Biochemist: The target is zebrafish fatty acid binding protein 1-B.1. Its site takes in helices, strands and the loops between them, and the binder is a 63-residue minibinder.

Target sequence: MSFTGKYQLESQEGFVEFMKAVGLPDDMIEKGKDIKSVSEIEENGNQFKVTVTTGSKVLTNSFTIGQEADIETLTGERVKTIVNREGNKLKVVLNRITSITELVDANTLVNTLTLGGLVYKRISKRVA

Starting binder: DDDDERRRLRRLARRIVKLLNAFIMADFYFYILDDSDDEEEARRKLRELQERQVEALVRILAQ

Predicted structure:
Amino acid sequence: MSFTGKYQLESQEGFVEFMKAVGLPDDMIEKGKDIKSVSEIEENGNQFKVTVTTGSKVLTNSFTIGQEADIETLTGERVKTIVNREGNKLKVVLNRITSITELVDANTLVNTLTLGGLVYKRISKRVA
Amino acid sequence: DDDDERRRLRRLARRIVKLLNAFIMADFYFYILDDSDDEEEARRKLRELQERQVEALVRILAQ
């Protein structure tokens, strides 16, 4: 199953509790409950390009499975990370944080983030 | 020693914050800060928010 596609964020689970735990103030949390972002994934072999668009803002990052990548943040900062693939799952682990991105069916992309006992899920639907 | 552990936890927390903001929360940050016309003010707000995240994560990691 290919990750290539365009996905619309439809719902979030555990958002408020997770964001409070990682230090976000309540007014910012309230603004983010209704985020309507689009993610575009291009997969070619082990090469991935992921573009996230929200309103007028766009962030694009590329990586190769199993190889260290410099991932760019909103502030132009970079962080070195390795994205691994396990079947239909893309996995990033750093200490007590795990991010798993999975196509649970042909049209549903789920990103699950765990940090200690906290679980935050983002559920997106394919639109192209 | 406690000082070395705190420095290590802060370095780890900063890496975690960057990953969160790049992979999970990029759209969240864009949406919240989209109203800012002043790029320097937006960067200042993001740095302040990142420091709040680091302090929260240090507490989580120290448990």

Structural biologist: The structures and effects on binding all come from a prediction model, so they are presumably sensible estimates, but none is measured.

Biochemist: The first mutant of the binder has L to I at position 12, F to P at 23, R to F at 52 and Q to I at 53. On the target, the old residues touch L94 and N95, I71 and T81, G23 and P25, and L24, respectively. What happens?

Structural biologist: It scores far below the start, which remains our baseline, the best design so far. The model cannot place it reliably. Proline may disrupt the first helix, but no replacement is tested alone.

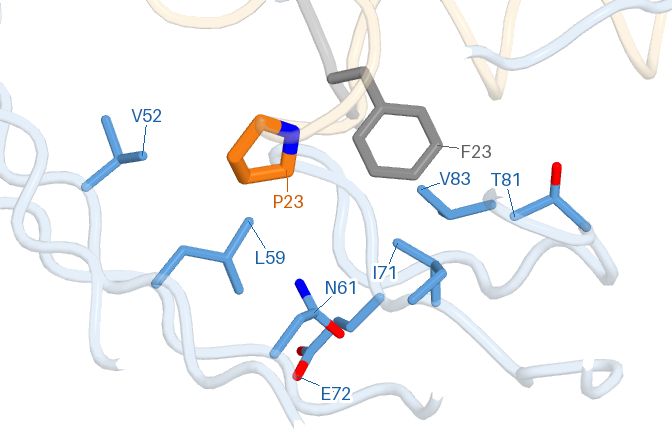
F to P at position 23 is shown near target I71 and T81, with the old side chain gray, the new one orange and target residues blue. Only one of the repeated predictions is pictured each time, with dashes for its possible hydrogen bonds; only those that persist from model to model count as bonds in the text.

Biochemist: What about M to A at position 25 and F to I at 28? The methionine touches target M19 and L24, the phenylalanine target F15, G32 and I35.

Structural biologist: It scores about level, so the baseline stays. Alanine only grazes target M19, while isoleucine meets target F15, M19, L24 and M28, perhaps covering what methionine vacates.

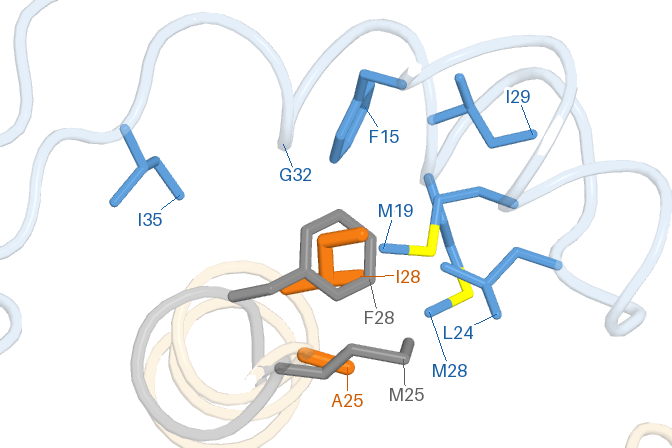
M to A at position 25 and F to I at 28 appear with target F15, M19 and L24.

Biochemist: And F to L at position 28 alone, at that same patch?

Structural biologist: This is expected to be a slightly stronger binder, and becomes the baseline. Leucine keeps target F15 and I35 and trades G32 for M19. A smaller hydrophobic group may fit more easily against these helices.

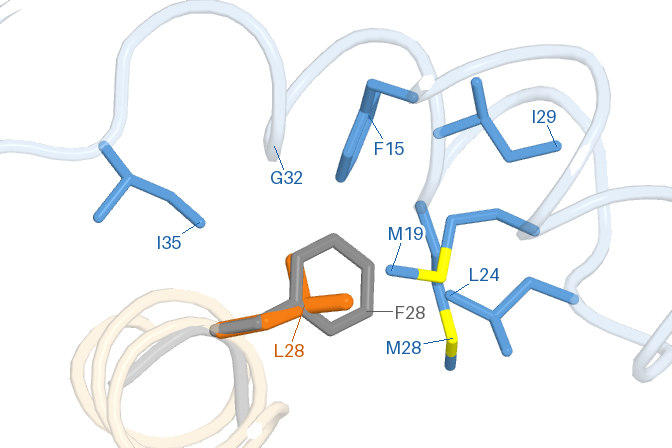
F to L at position 28 is shown among target F15, M19 and I35.

Biochemist: Next come F to L at position 30 and L to I at 49. The ring, in helix two, lies against target T54, K57, V58, L59 and L74; the leucine, in helix three, against target L24 and M28.

Structural biologist: The pair scores far above the baseline and is kept. Binder L30 exchanges target T54 for V52 and T53, and binder I49 touches target P25 and M28. Leucine may settle better against the strands, though either replacement could be responsible.

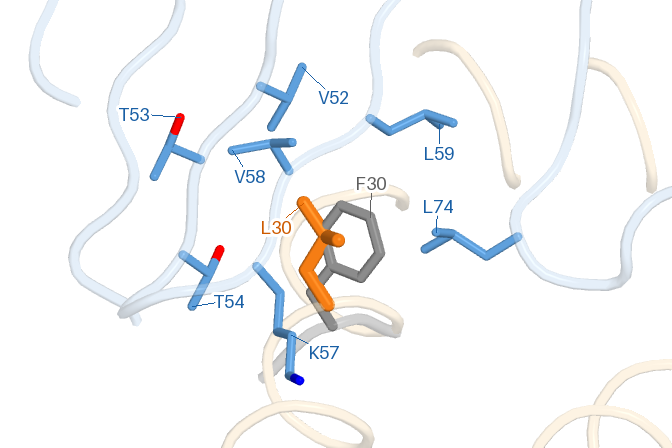
F to L at position 30 appears beside target V52, T53, L59 and L74.

Biochemist: How about K to R at position 18 and I to L at 24, in helix one? The lysine touches target T73, E77 and V79, the isoleucine target L113 and Y120.

Structural biologist: Little changes, and neither is kept. Arginine adds a hydrogen bond to the target's R78 backbone, and leucine meets target N111 and L113. Binder R15 loses its bond to target K80, possibly offsetting the gain.

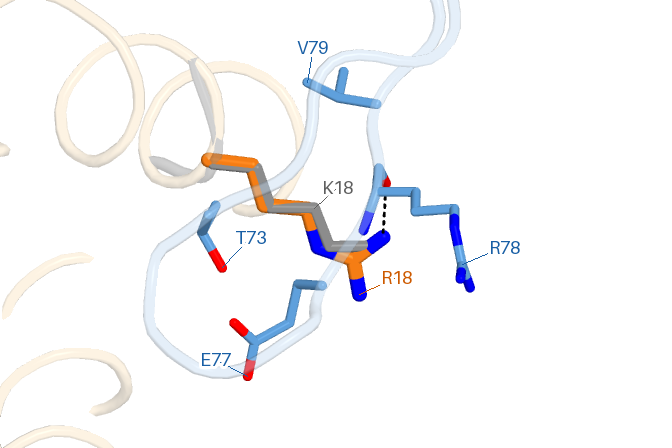
K to R at position 18 is shown with target T73, E77, R78 and V79.

Biochemist: Now take R to H at position 15, N to Q at 21, F to L at 23 and M to F at 25. The arginine contacts target V79, K80 and L94, and the asparagine has no steady partner. The phenylalanine touches target I71 and T81, the loop methionine target M19 and L24.

Structural biologist: This mutant scores slightly above the baseline and replaces it. Binder Q21 reaches target T73 and hydrogen-bonds to the target's L74 backbone. The other three keep only some of their partners, so the new bond is a plausible but unproven cause.

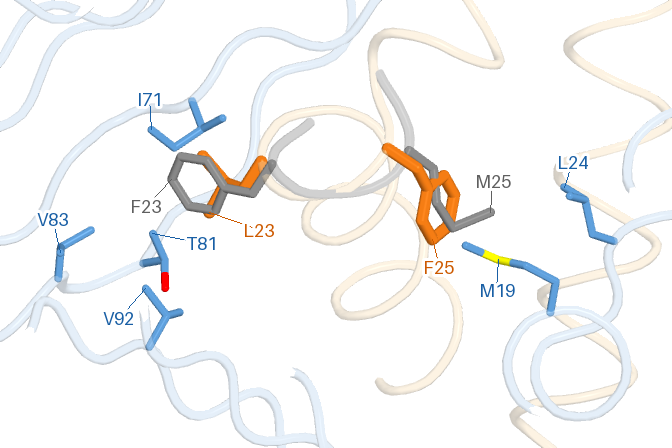
F to L at position 23 and M to F at 25 appear near target I71 and M19.

Biochemist: What of A to I at position 26, I to Y at 49, R to I at 52 and L to F at 57? Their present target partners are V52, P25 with M28, P25, and V22, respectively.

Structural biologist: A much weaker binder is expected, so the baseline holds. Binder I26 adds target L59 and L74, and binder F57 adds target I97 and L115, but binder L19 loses target I71 and V79. The added bulk may displace helix one.

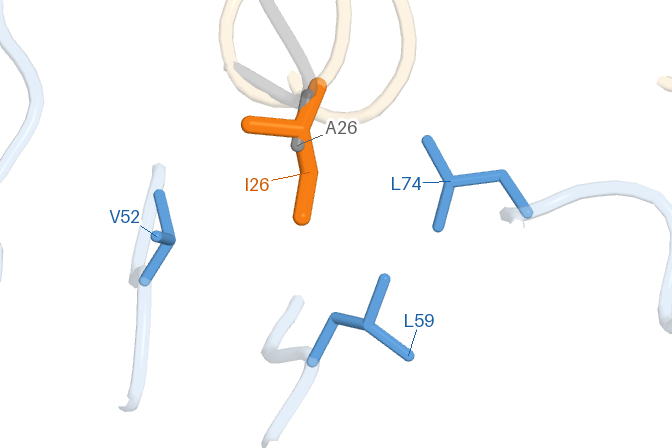
A to I at position 26 is shown against target V52, L59 and L74.

Biochemist: And L to I at position 28 with Y to M at 31? The leucine touches target F15, G32 and I35, the tyrosine target K31, I35 and T54.

Structural biologist: That is roughly a tie, and is not carried forward. Isoleucine trades target G32 for L24, and methionine trades target T54 for G32. The ring at 31 seems dispensable.

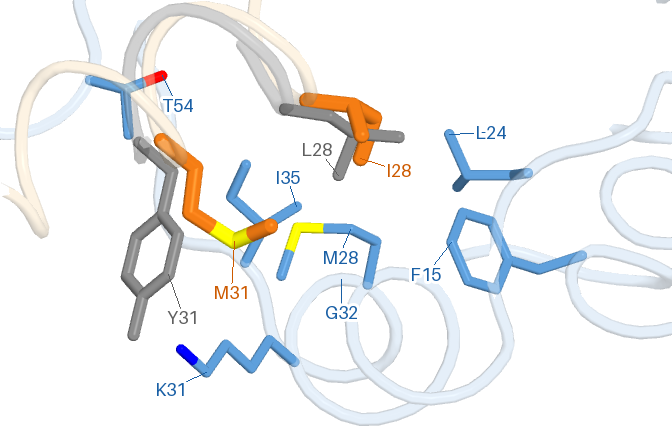
L to I at position 28 and Y to M at 31 appear with target F15, K31 and I35.

Biochemist: Then there is L to F at position 19 and L to Y at 57. The first leucine sits among target I71, V79, T81 and L94, the second on target V22.

Structural biologist: It scores far below the baseline and is dropped. Phenylalanine leaves target I71 and V79 for V92 and S99; tyrosine leaves target V22 for I97 and L115. One or both rings may be too large for the original seat.

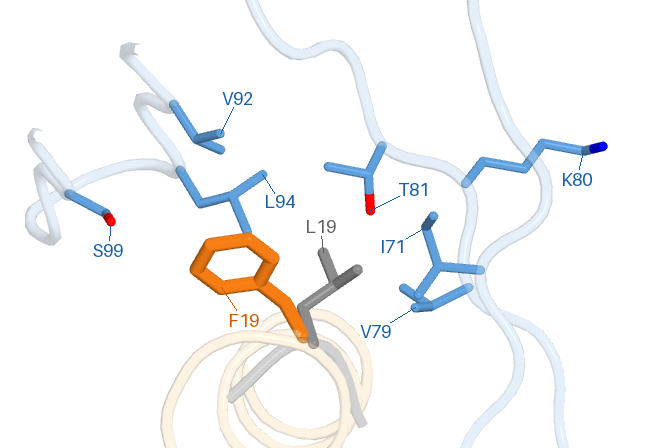
L to F at position 19 is shown among target I71, V79, T81 and L94.

Biochemist: What about Y to M at position 31 with D to E at 35? The tyrosine still touches target K31, I35 and T54, and the aspartate hardly reaches target K31.

Structural biologist: Together they score slightly above the baseline, and both stay. Methionine retains target K31 and I35, and glutamate forms a salt bridge with that lysine. Its longer reach is the likelier explanation, since methionine brings no gain in the earlier pairing.

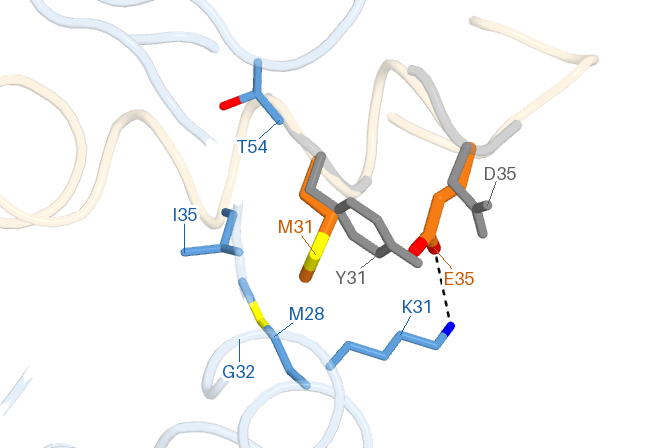
Y to M at position 31 and D to E at 35 appear beside target K31 and I35.

Biochemist: Consider I to N at position 16, A to P at 26, L to A at 33 and D to E at 34. The first three touch target L94, V52 and K57, respectively. The aspartate lies against target G55 and K57 and hydrogen-bonds to S56.

Structural biologist: It is expected to be a stronger binder and becomes the baseline. Those contacts persist, asparagine adds a hydrogen bond to target N95, and glutamate also rests against target S56. Proline may steady the start of helix two, where it needs no backbone NH for helical bonding. The individual contributions are unresolved.

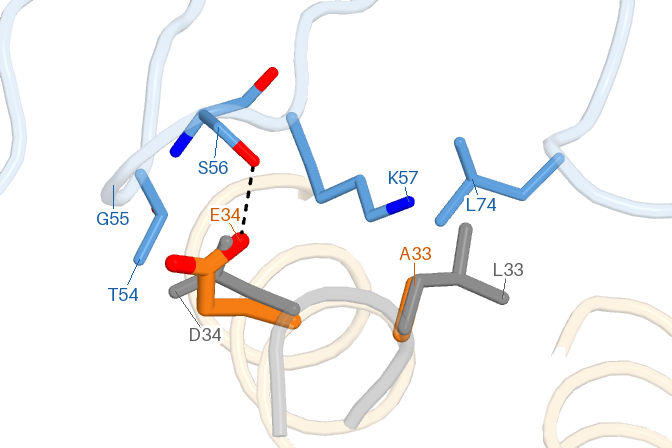
L to A at position 33 and D to E at 34 are shown with target G55, S56 and K57.

Biochemist: And I to L at position 24 with L to I at 28? The former touches target V92, L94, S99 and L113, the latter target F15, M19, G32 and I35.

Structural biologist: Predicted binding is about the same, so the baseline stands. Binder L24 loses target V92, and binder I28 meets target F15, L24 and I35. Both patches appear to accept either isomer.

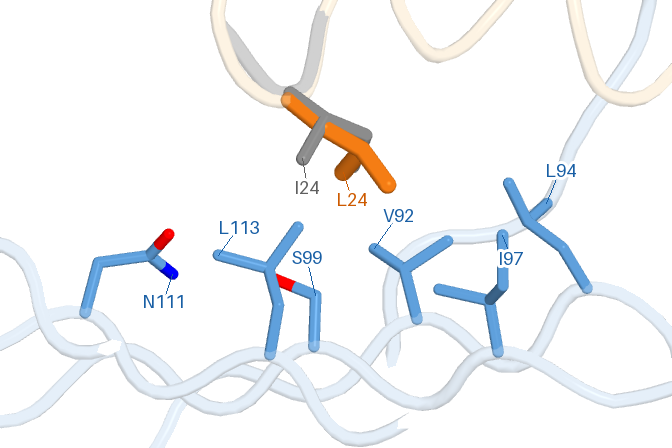
I to L at position 24 appears near target L94, S99 and L113.

Biochemist: How do N to E at position 16 and Q to E at 50 fare? The asparagine touches target L94 and bonds to N95; the glutamine bonds to target E77.

Structural biologist: They score on a par with the baseline and are set aside. Binder E16 hydrogen-bonds to the target backbone at N95, R96 and I97, but binder E50 puts a negative charge near target E77. The effects may cancel.

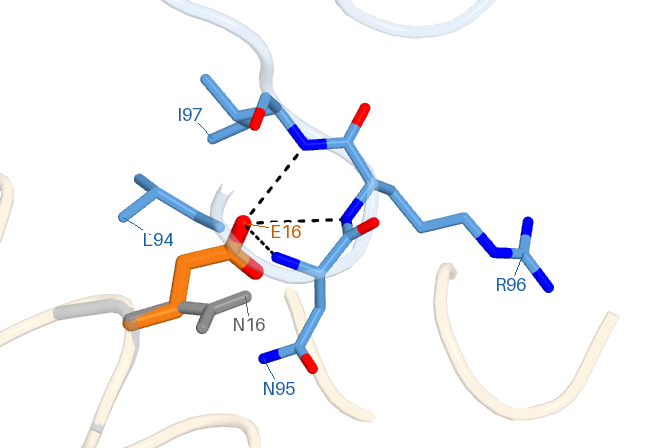
N to E at position 16 is shown with target N95, R96 and I97.

Biochemist: What about K to R at position 18 and E to D at 34? The lysine now forms a salt bridge with target E77, and the glutamate contacts target G55, S56 and K57.

Structural biologist: There is no appreciable difference, and the baseline remains. Arginine stays against target T73, E77 and V79 without the bridge. Aspartate keeps the hydrogen bonds to target S56, suggesting that either acid serves.

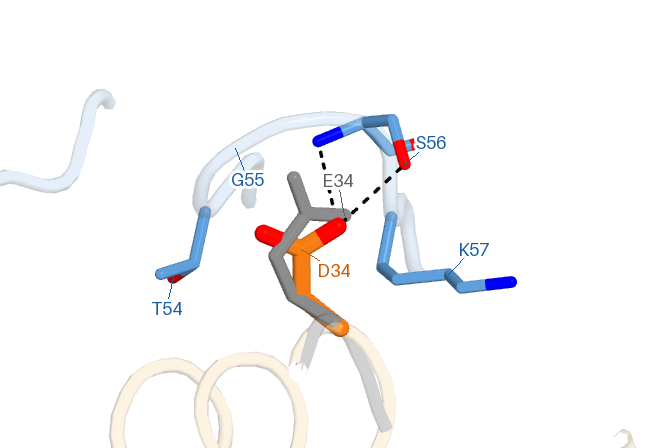
E to D at position 34 appears beside target G55, S56 and K57.

Biochemist: Which design is best overall?

Structural biologist: The current baseline, which scores far above the start and has a confidently predicted interface: DDDDERRRLRRLARHNVKLLQALIFPDLYLMIAEESDDEEEARRKLREIQERQVEALVRILAQ

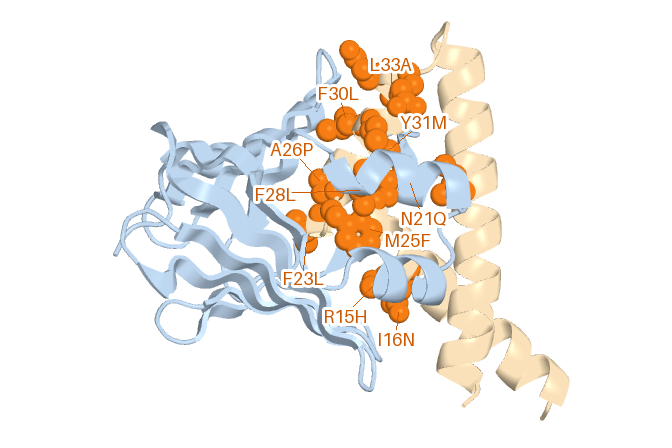
The whole complex is shown with the target pale blue, the binder pale orange and side chains that differ from the start as orange spheres.

Biochemist: So what does this target want from a binder?

Structural biologist: The predictions favor medium-sized aliphatic side chains at the center. Binder L19, L23, I24 and L30 lie against the target's strands, while binder L28 and the aromatic F25 meet its helices. Only leucine at 28 is shown to help on its own.

Around that core, they favor matched polar groups: binder D27 with target S37 and R122, an acid at 34 with target S56, binder E35 with target K31, and binder K18 and Q50 with target E77.

They argue against rings at 19 and 57, extra bulk at 26 and 49, and proline at 23, although proline is accommodated at 26. Each warning comes from combined replacements, so the blame on any one position is tentative.